Client: The target is an HTH domain-containing protein from Chitinophaga.

Target sequence: MHAYKVIYHLKKISQSIGRTSTGTPKELAQKLNICERQVHRYIQLLKRLGSPIDYCRKRKSYYYKIKGHFSAEFTPFEEENTH

Starting nanobody, numbered sequentially: QVQLQESGGGLVQAGGSLRLSCAASERIPLGYTMGWFRQGPGKEREFAAAIQLLLGWTYYADSVKGRFTISRDNDKNTVYLQMNSLKPDDTAVYYCAARRPRGYDAILLPEAYGYWGQGTQVTVSS

The predicted pose of the binder on its target:
Amino acid sequence: MHAYKVIYHLKKISQSIGRTSTGTPKELAQKLNICERQVHRYIQLLKRLGSPIDYCRKRKSYYYKIKGHFSAEFTPFEEENTH
Amino acid sequence: QVQLQESGGGLVQAGGSLRLSCAASERIPLGYTMGWFRQGPGKEREFAAAIQLLLGWTYYADSVKGRFTISRDNDKNTVYLQMNSLKPDDTAVYYCAARRPRGYDAILLPEAYGYWGQGTQVTVSS
């Protein structure tokens, strides 16, 4: 039953990671109106789905760590033309 | 048990295009990743492209980046590989594969994929 919420948060977090604009885990939790523990759980789930996420303290954001042997695109492909 | 069936292979001249399809016999869980591997004459099977079904993340080998595009239609249980600007070196049997959720590095590894199609031949003549 909570699948809609999980998918919603995964997409929102993934989008923010792609822009390198998540903020700290605390700030991301506040933006999504969830607790920091839930943010950690969502980050771990994104990693299990195949996402190479790290955290940069200088930029205060999660980001994608991309290998140089192949390319990957982590922007949501299904996002409509909303501006 | 899920069965994967490739189609769309064939003979094409260099510079041409082909579109491969991979249909699954039943719905694949959206946490899975589906991909394409290829095996040329006398070569080992190598990664070409993959797509994460839930979030639409795409992954490409450097050798095909910019020329190949992977896409999915989850309602049809199908993934596609649009291959443009084909070269003789692209000649191979192309295999569709699916893997359960795993870490990022596993995307490249044939052994991380639990479901495989029978393959479709793509031949690019010069």

Consultant: All structures and binding effects here are computed predictions, and none is a measurement.

Client: The first mutant carries G31A in CDR1 and P101S in CDR3. G31 grazes target L49, and P101 rests against it. In the model, does the complex tighten or loosen?

Consultant: It tightens in the model, making this the current lead. Both new residues keep their predecessors' contacts, while binder T58 and Y60 shift their backbone hydrogen bonds from target E73 and S71 to S71 and H69. That shift may help, but neither mutation obviously explains it.

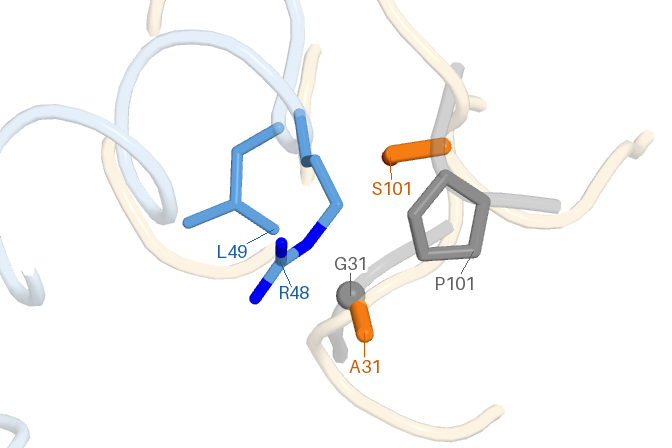
P101S and G31A beside target R48 and L49, with old side chains gray, new ones orange and target residues blue. Throughout, dashed lines are the polar contacts of just the one model drawn; the discussion ignores those that don't recur across predictions.

Client: L55 in CDR2 brushes target L10, K11, L46 and L49, and Y104 in CDR3 lies against target K67 and F70. I propose that L55Y with Y104N would impair recognition. True?

Consultant: True, predicted recognition suffers badly, and no reliable bound structure emerges. Asparagine probably cannot replace the ring's contact with target F70, though tyrosine might also be too bulky at 55.

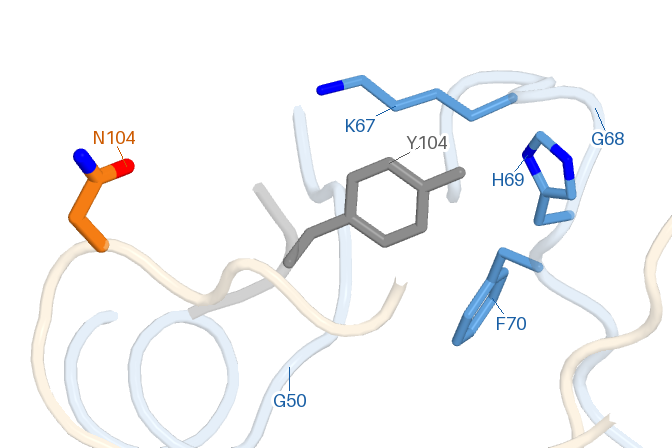
Y104N overlaid on the lead's pose, near target K67, H69 and F70.

Client: T58 in CDR2 and G103 in CDR3 make backbone hydrogen bonds with target S71 and R48, respectively. Does T58D with G103T strengthen predicted binding?

Consultant: No, predicted binding is far weaker, with no dependable pose. Aspartate is poor at strand-like pairing and brings negative charge near target E73, while threonine may crowd a spot that suits glycine.

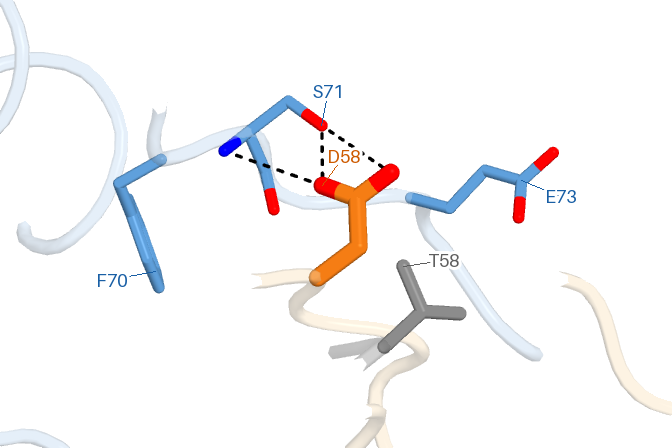
T58D with target F70, S71 and E73.

Client: I'd welcome your opinion on T58I with R102W. T58 pairs with the backbone of target S71, and R102 in CDR3 with that of target R48. Does modelled affinity go up or down?

Consultant: Sharply down in the model, which cannot place the binder confidently. Isoleucine usually suits an extended backbone, so I tentatively suspect the bulky tryptophan.

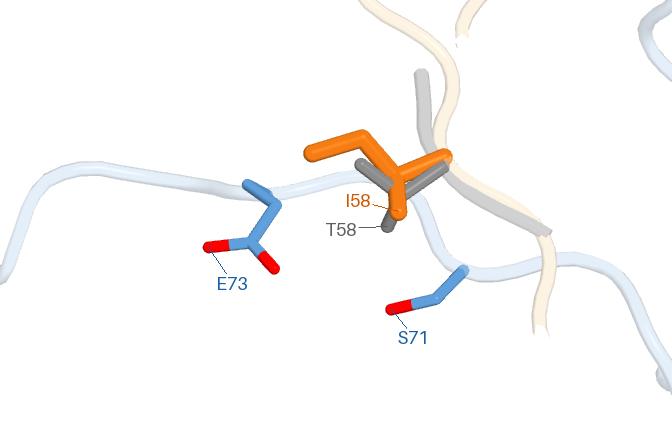
T58I overlaid on the lead's pose, beside target S71 and E73.

Client: Take L55M with T58V. L55 only skims target L10, K11, L46 and L49, and T58 has its backbone bond to target S71. Is the computed complex tighter or looser?

Consultant: The computed complex is tighter, and this becomes the current lead. M55 settles against target L10 and K11. V58 contacts target E73 and bonds to its backbone, while binder Y60 pairs with target S71. Flexible methionine plausibly reaches the helix better, and valine favors strand-like pairing, but their contributions cannot be separated.

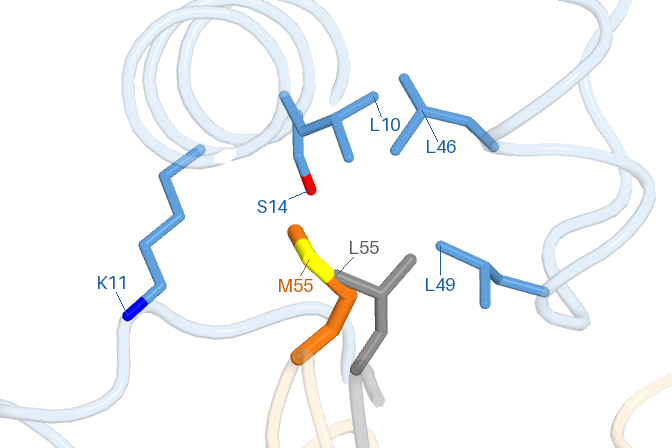
L55M among target L10, K11, S14, L46 and L49.

Client: I51 in CDR2 has no lasting target contact, and R102 bonds to the backbone of target R48. Would it be true to say that I51L with R102N impairs recognition?

Consultant: Yes, the prediction is much worse and gives no trustworthy pose. Both mutants replacing R102 have now fared badly, so its side chain may support the loop's shape. Leucine could also disturb the nanobody's own packing.

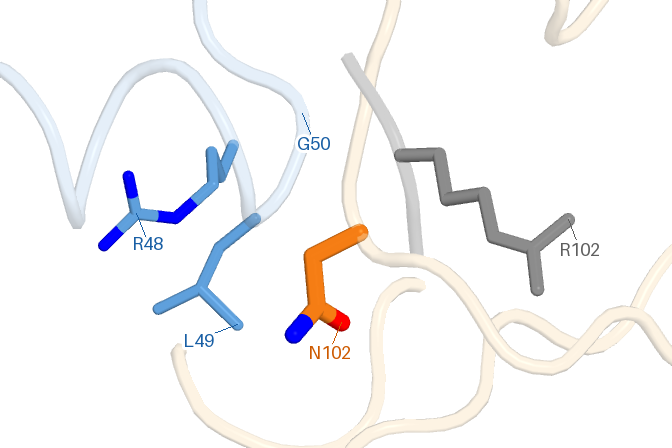
R102N overlaid on the lead's pose, near target R48, L49 and G50.

Client: L54 in CDR2 sits against target I7, and L108 in CDR3 against target F70. Should we expect stronger binding from L54P with L108I?

Consultant: No, expect much weaker binding; the model finds no convincing arrangement. Proline may distort CDR2 and give up a hydrophobic contact, while isoleucine branches closer to the backbone and may miss target F70.

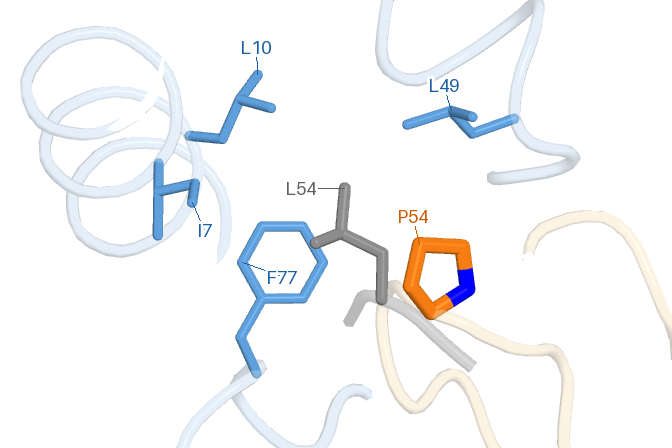
L54P with target I7, L10, L49 and F77.

Client: G56 in CDR2 just reaches target E80, and G103 shares a backbone bond with target R48. Which way do G56D and G103R push predicted affinity?

Consultant: Predicted affinity goes down. D56 only brushes target E73, and R103 loses the backbone bond, merely grazing target K47, R48 and G50. Binder R72 also loses a salt bridge to target E80. Contacts gained by binder M55 and R102 evidently don't compensate, perhaps because both new charges sit near like charges.

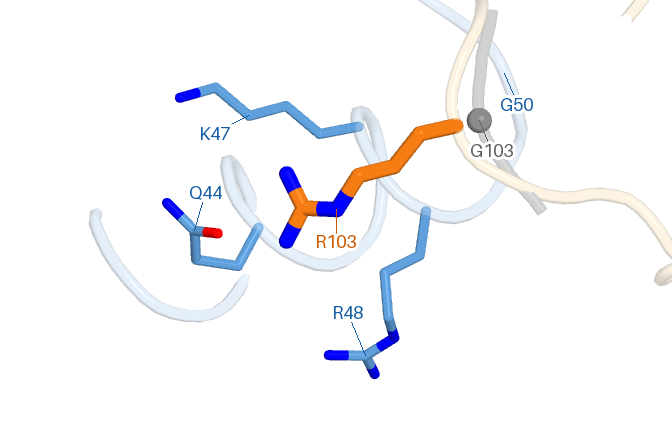
G103R near target Q44, K47, R48 and G50.

Client: T33 in CDR1 lightly touches target L49, as G56 does target E80. Do T33V and G56Y tighten or loosen the modelled complex?

Consultant: They loosen the modelled complex considerably. Y56 gains contact with target F77, while V33 has no steady partner. These contacts don't explain so large a drop; possibly CDR2 needs glycine's backbone freedom at 56.

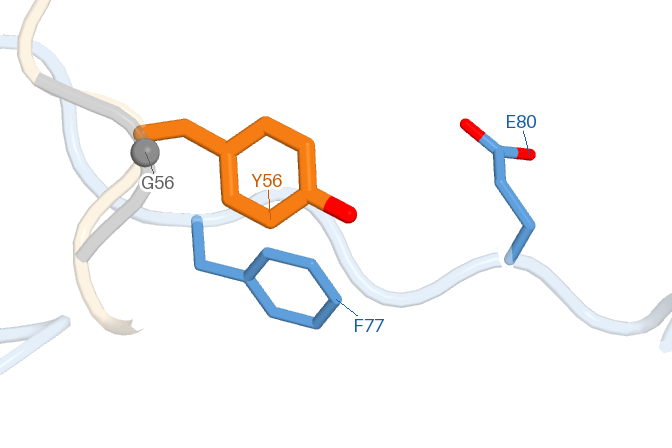
G56Y with target F77 and E80.

Client: V58 lies against target E73 and bonds to its backbone, and S101 rests on target L49. Suppose I say V58D with S101Q would impair recognition. True?

Consultant: True, recognition is predicted to be far poorer, without a credible pose. As with T58D, charge repulsion and weaker backbone pairing are plausible, although the longer glutamine may contribute.

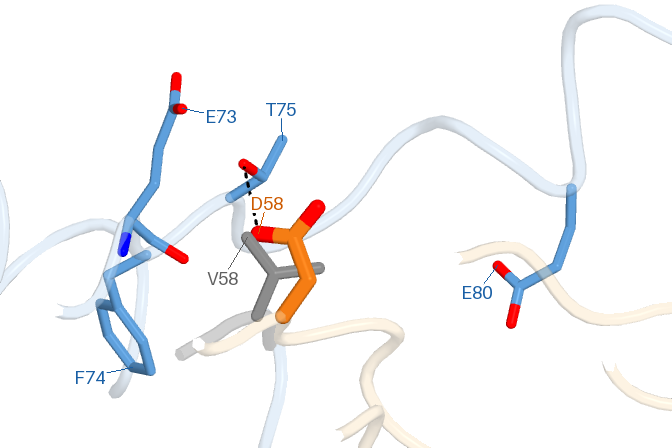
V58D with target E73, F74, T75 and E80.

Client: I51 makes no regular target contact. Y104 covers target G50, P52 and F70 and hydrogen-bonds to the backbone of target K67. Does I51K with Y104F strengthen binding in the model?

Consultant: No, modelled binding weakens greatly and the placement is unreliable. Phenylalanine lacks the hydroxyl that likely makes that bond, and lysine may put a charge into the nanobody's interior. Either could be responsible.

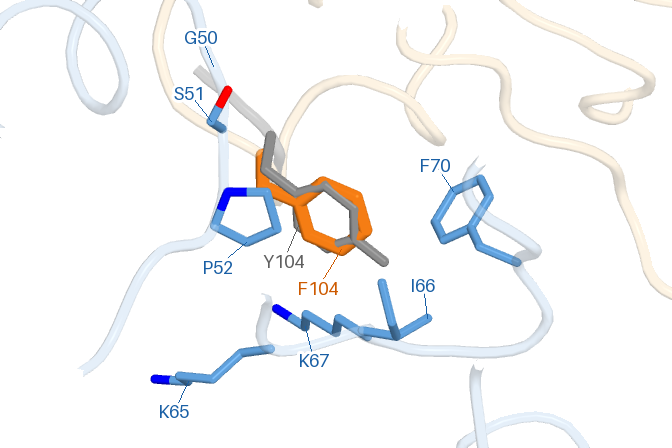
Y104F near target G50, P52, K67 and F70.

Client: In CDR3, R100 has no persistent target contact, and S101 lies on target L49. What is your view of R100A with S101P: expected affinity up or down?

Consultant: Expected affinity goes up, giving a new current lead. A100 has no steady contact either, but P101 now rests on target R48 and hydrogen-bonds to it through its backbone. Binder W57 gains target F70 and A72 while losing F74, and V58 pairs with target S71 again. Proline may stiffen the loop usefully, but the first mutant improved while losing it, so its value may depend on its neighbors.

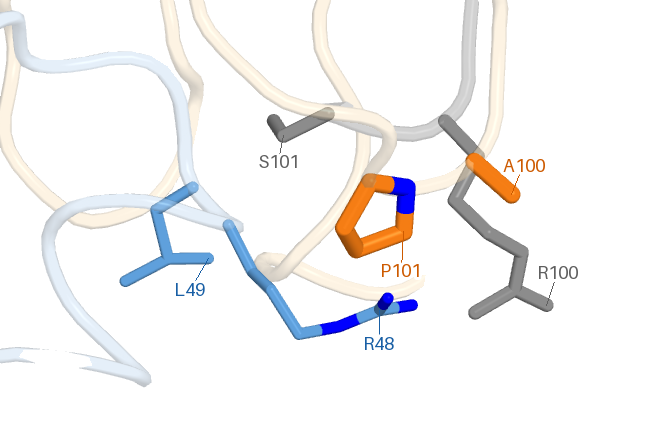
S101P and R100A beside target R48 and L49.

Client: Y59 in CDR2 hydrogen-bonds to the backbone of target G50 and lies against target H69 and F70. L108 also contacts that H69. Do Y59H and L108I make the predicted complex tighter or looser?

Consultant: The predicted complex is much looser. Neither new residue holds a target contact, the binder shifts, and its V58 and Y60 lose their backbone pairing. Histidine is probably too short to bridge the site as tyrosine does, and isoleucine may add to the loss.

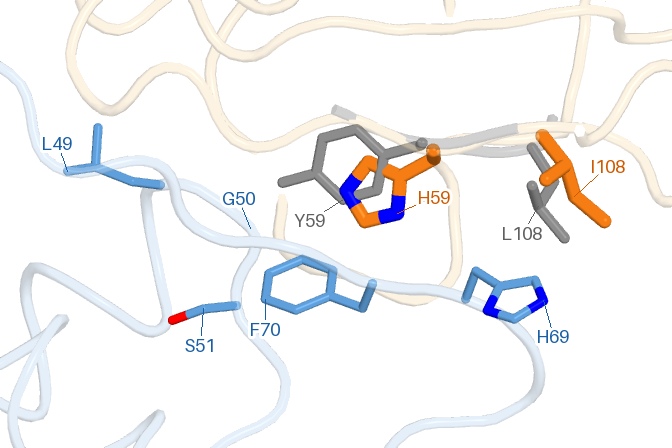
Y59H and L108I near target G50, H69 and F70.

Client: With Y59 bridging target G50, H69 and F70, and R102 bonded to the backbone of target R48, my claim is that Y59E with R102F would impair recognition. True?

Consultant: True, predicted recognition falls steeply, and no pose is well supported. Glutamate offers neither tyrosine's ring nor its hydroxyl donor. Replacing R102 again accompanies a large loss, though its backbone contact alone doesn't explain why.

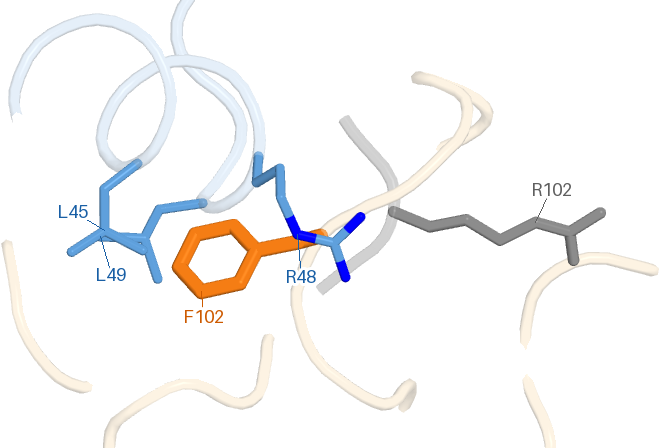
R102F overlaid on the lead's pose, near target L45, R48 and L49.

Client: G103 has its backbone bond to target R48, and L108 leans on target H69. Does G103A with L108I strengthen computed binding?

Consultant: No, computed binding is far weaker. A103 loses the bond and only skims target K47, R48 and G50. I108 has no stable contact, and binder Y60 loses a bond to target H69. Even a methyl group may disturb the backbone geometry at 103, though L108I clouds that reading.

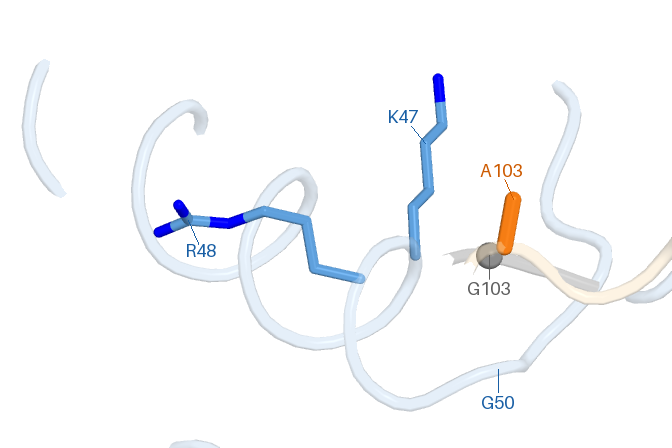
G103A beside target K47, R48 and G50.

Client: How would you judge Y59M with G103N? Y59 spans target G50, H69 and F70, and G103 pairs with target R48. Does predicted affinity rise or fall?

Consultant: It is predicted to fall a long way. M59 just brushes target F70, and N103 grazes target K47, R48 and G50 without the backbone bond. The binder shifts, and its L54, W57 and V58 lose contacts too. Removing two hydrogen-bond anchors together probably unseats it.

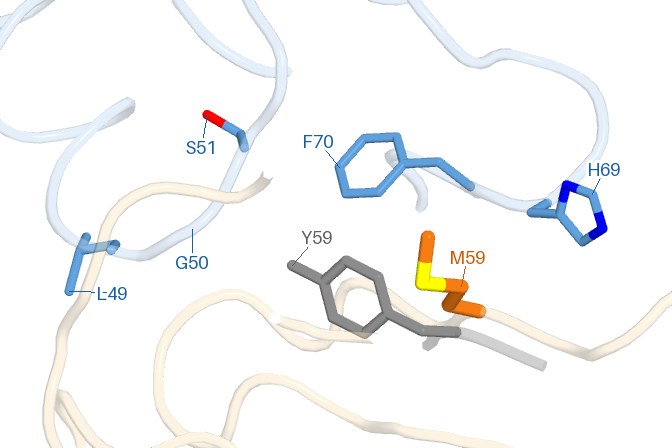
Y59M near target G50, H69 and F70.

Client: Which design comes out best, and what does this target want?

Consultant: The best carries G31A, L55M, T58V and R100A, with P101 restored. It is predicted to bind far better than the start, with a confidently modelled interface.

Final sequence: QVQLQESGGGLVQAGGSLRLSCAASERIPLAYTMGWFRQGPGKEREFAAAIQLLMGWVYYADSVKGRFTISRDNDKNTVYLQMNSLKPDDTAVYYCAARAPRGYDAILLPEAYGYWGQGTQVTVSS

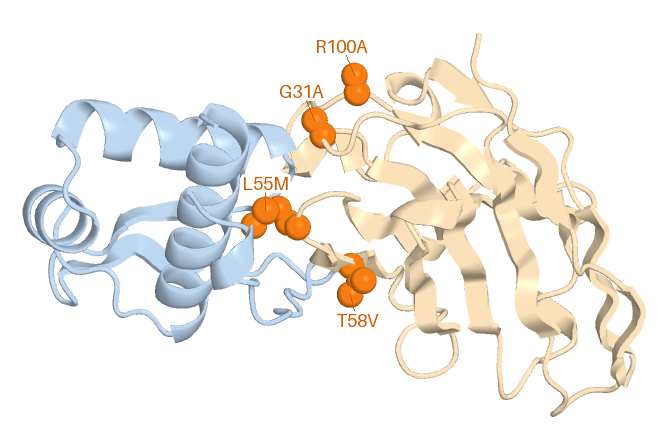
The whole final complex, with the target pale blue, the binder pale orange and side chains that differ from the start as orange spheres.

Consultant: In CDR2, the predictions favor hydrophobic L54 against target I7 and flexible M55 against target L10, K11 and L46. Binder W57, never varied, spans target L46, L49, G50, S51, F70 and A72 and hydrogen-bonds to S14. A small, uncharged, branched residue suits position 58, which joins framework Y60 in pairing with the backbone of target S71 and H69.

They also favor tyrosines at binder positions 59 and 104, each combining ring contact on target F70 with a hydrogen bond to the target backbone, at G50 and K67 respectively. In CDR3, P101, R102 and G103 hold target R48 through their backbones, with alanine preceding them and L108 on target H69.

The predictions argue against aspartate at 58, proline at 54, any tested side chain at glycines 56 and 103, and replacing I51, Y59, R102, Y104 or L108. Since every mutant changes two positions, each individual preference remains an inference.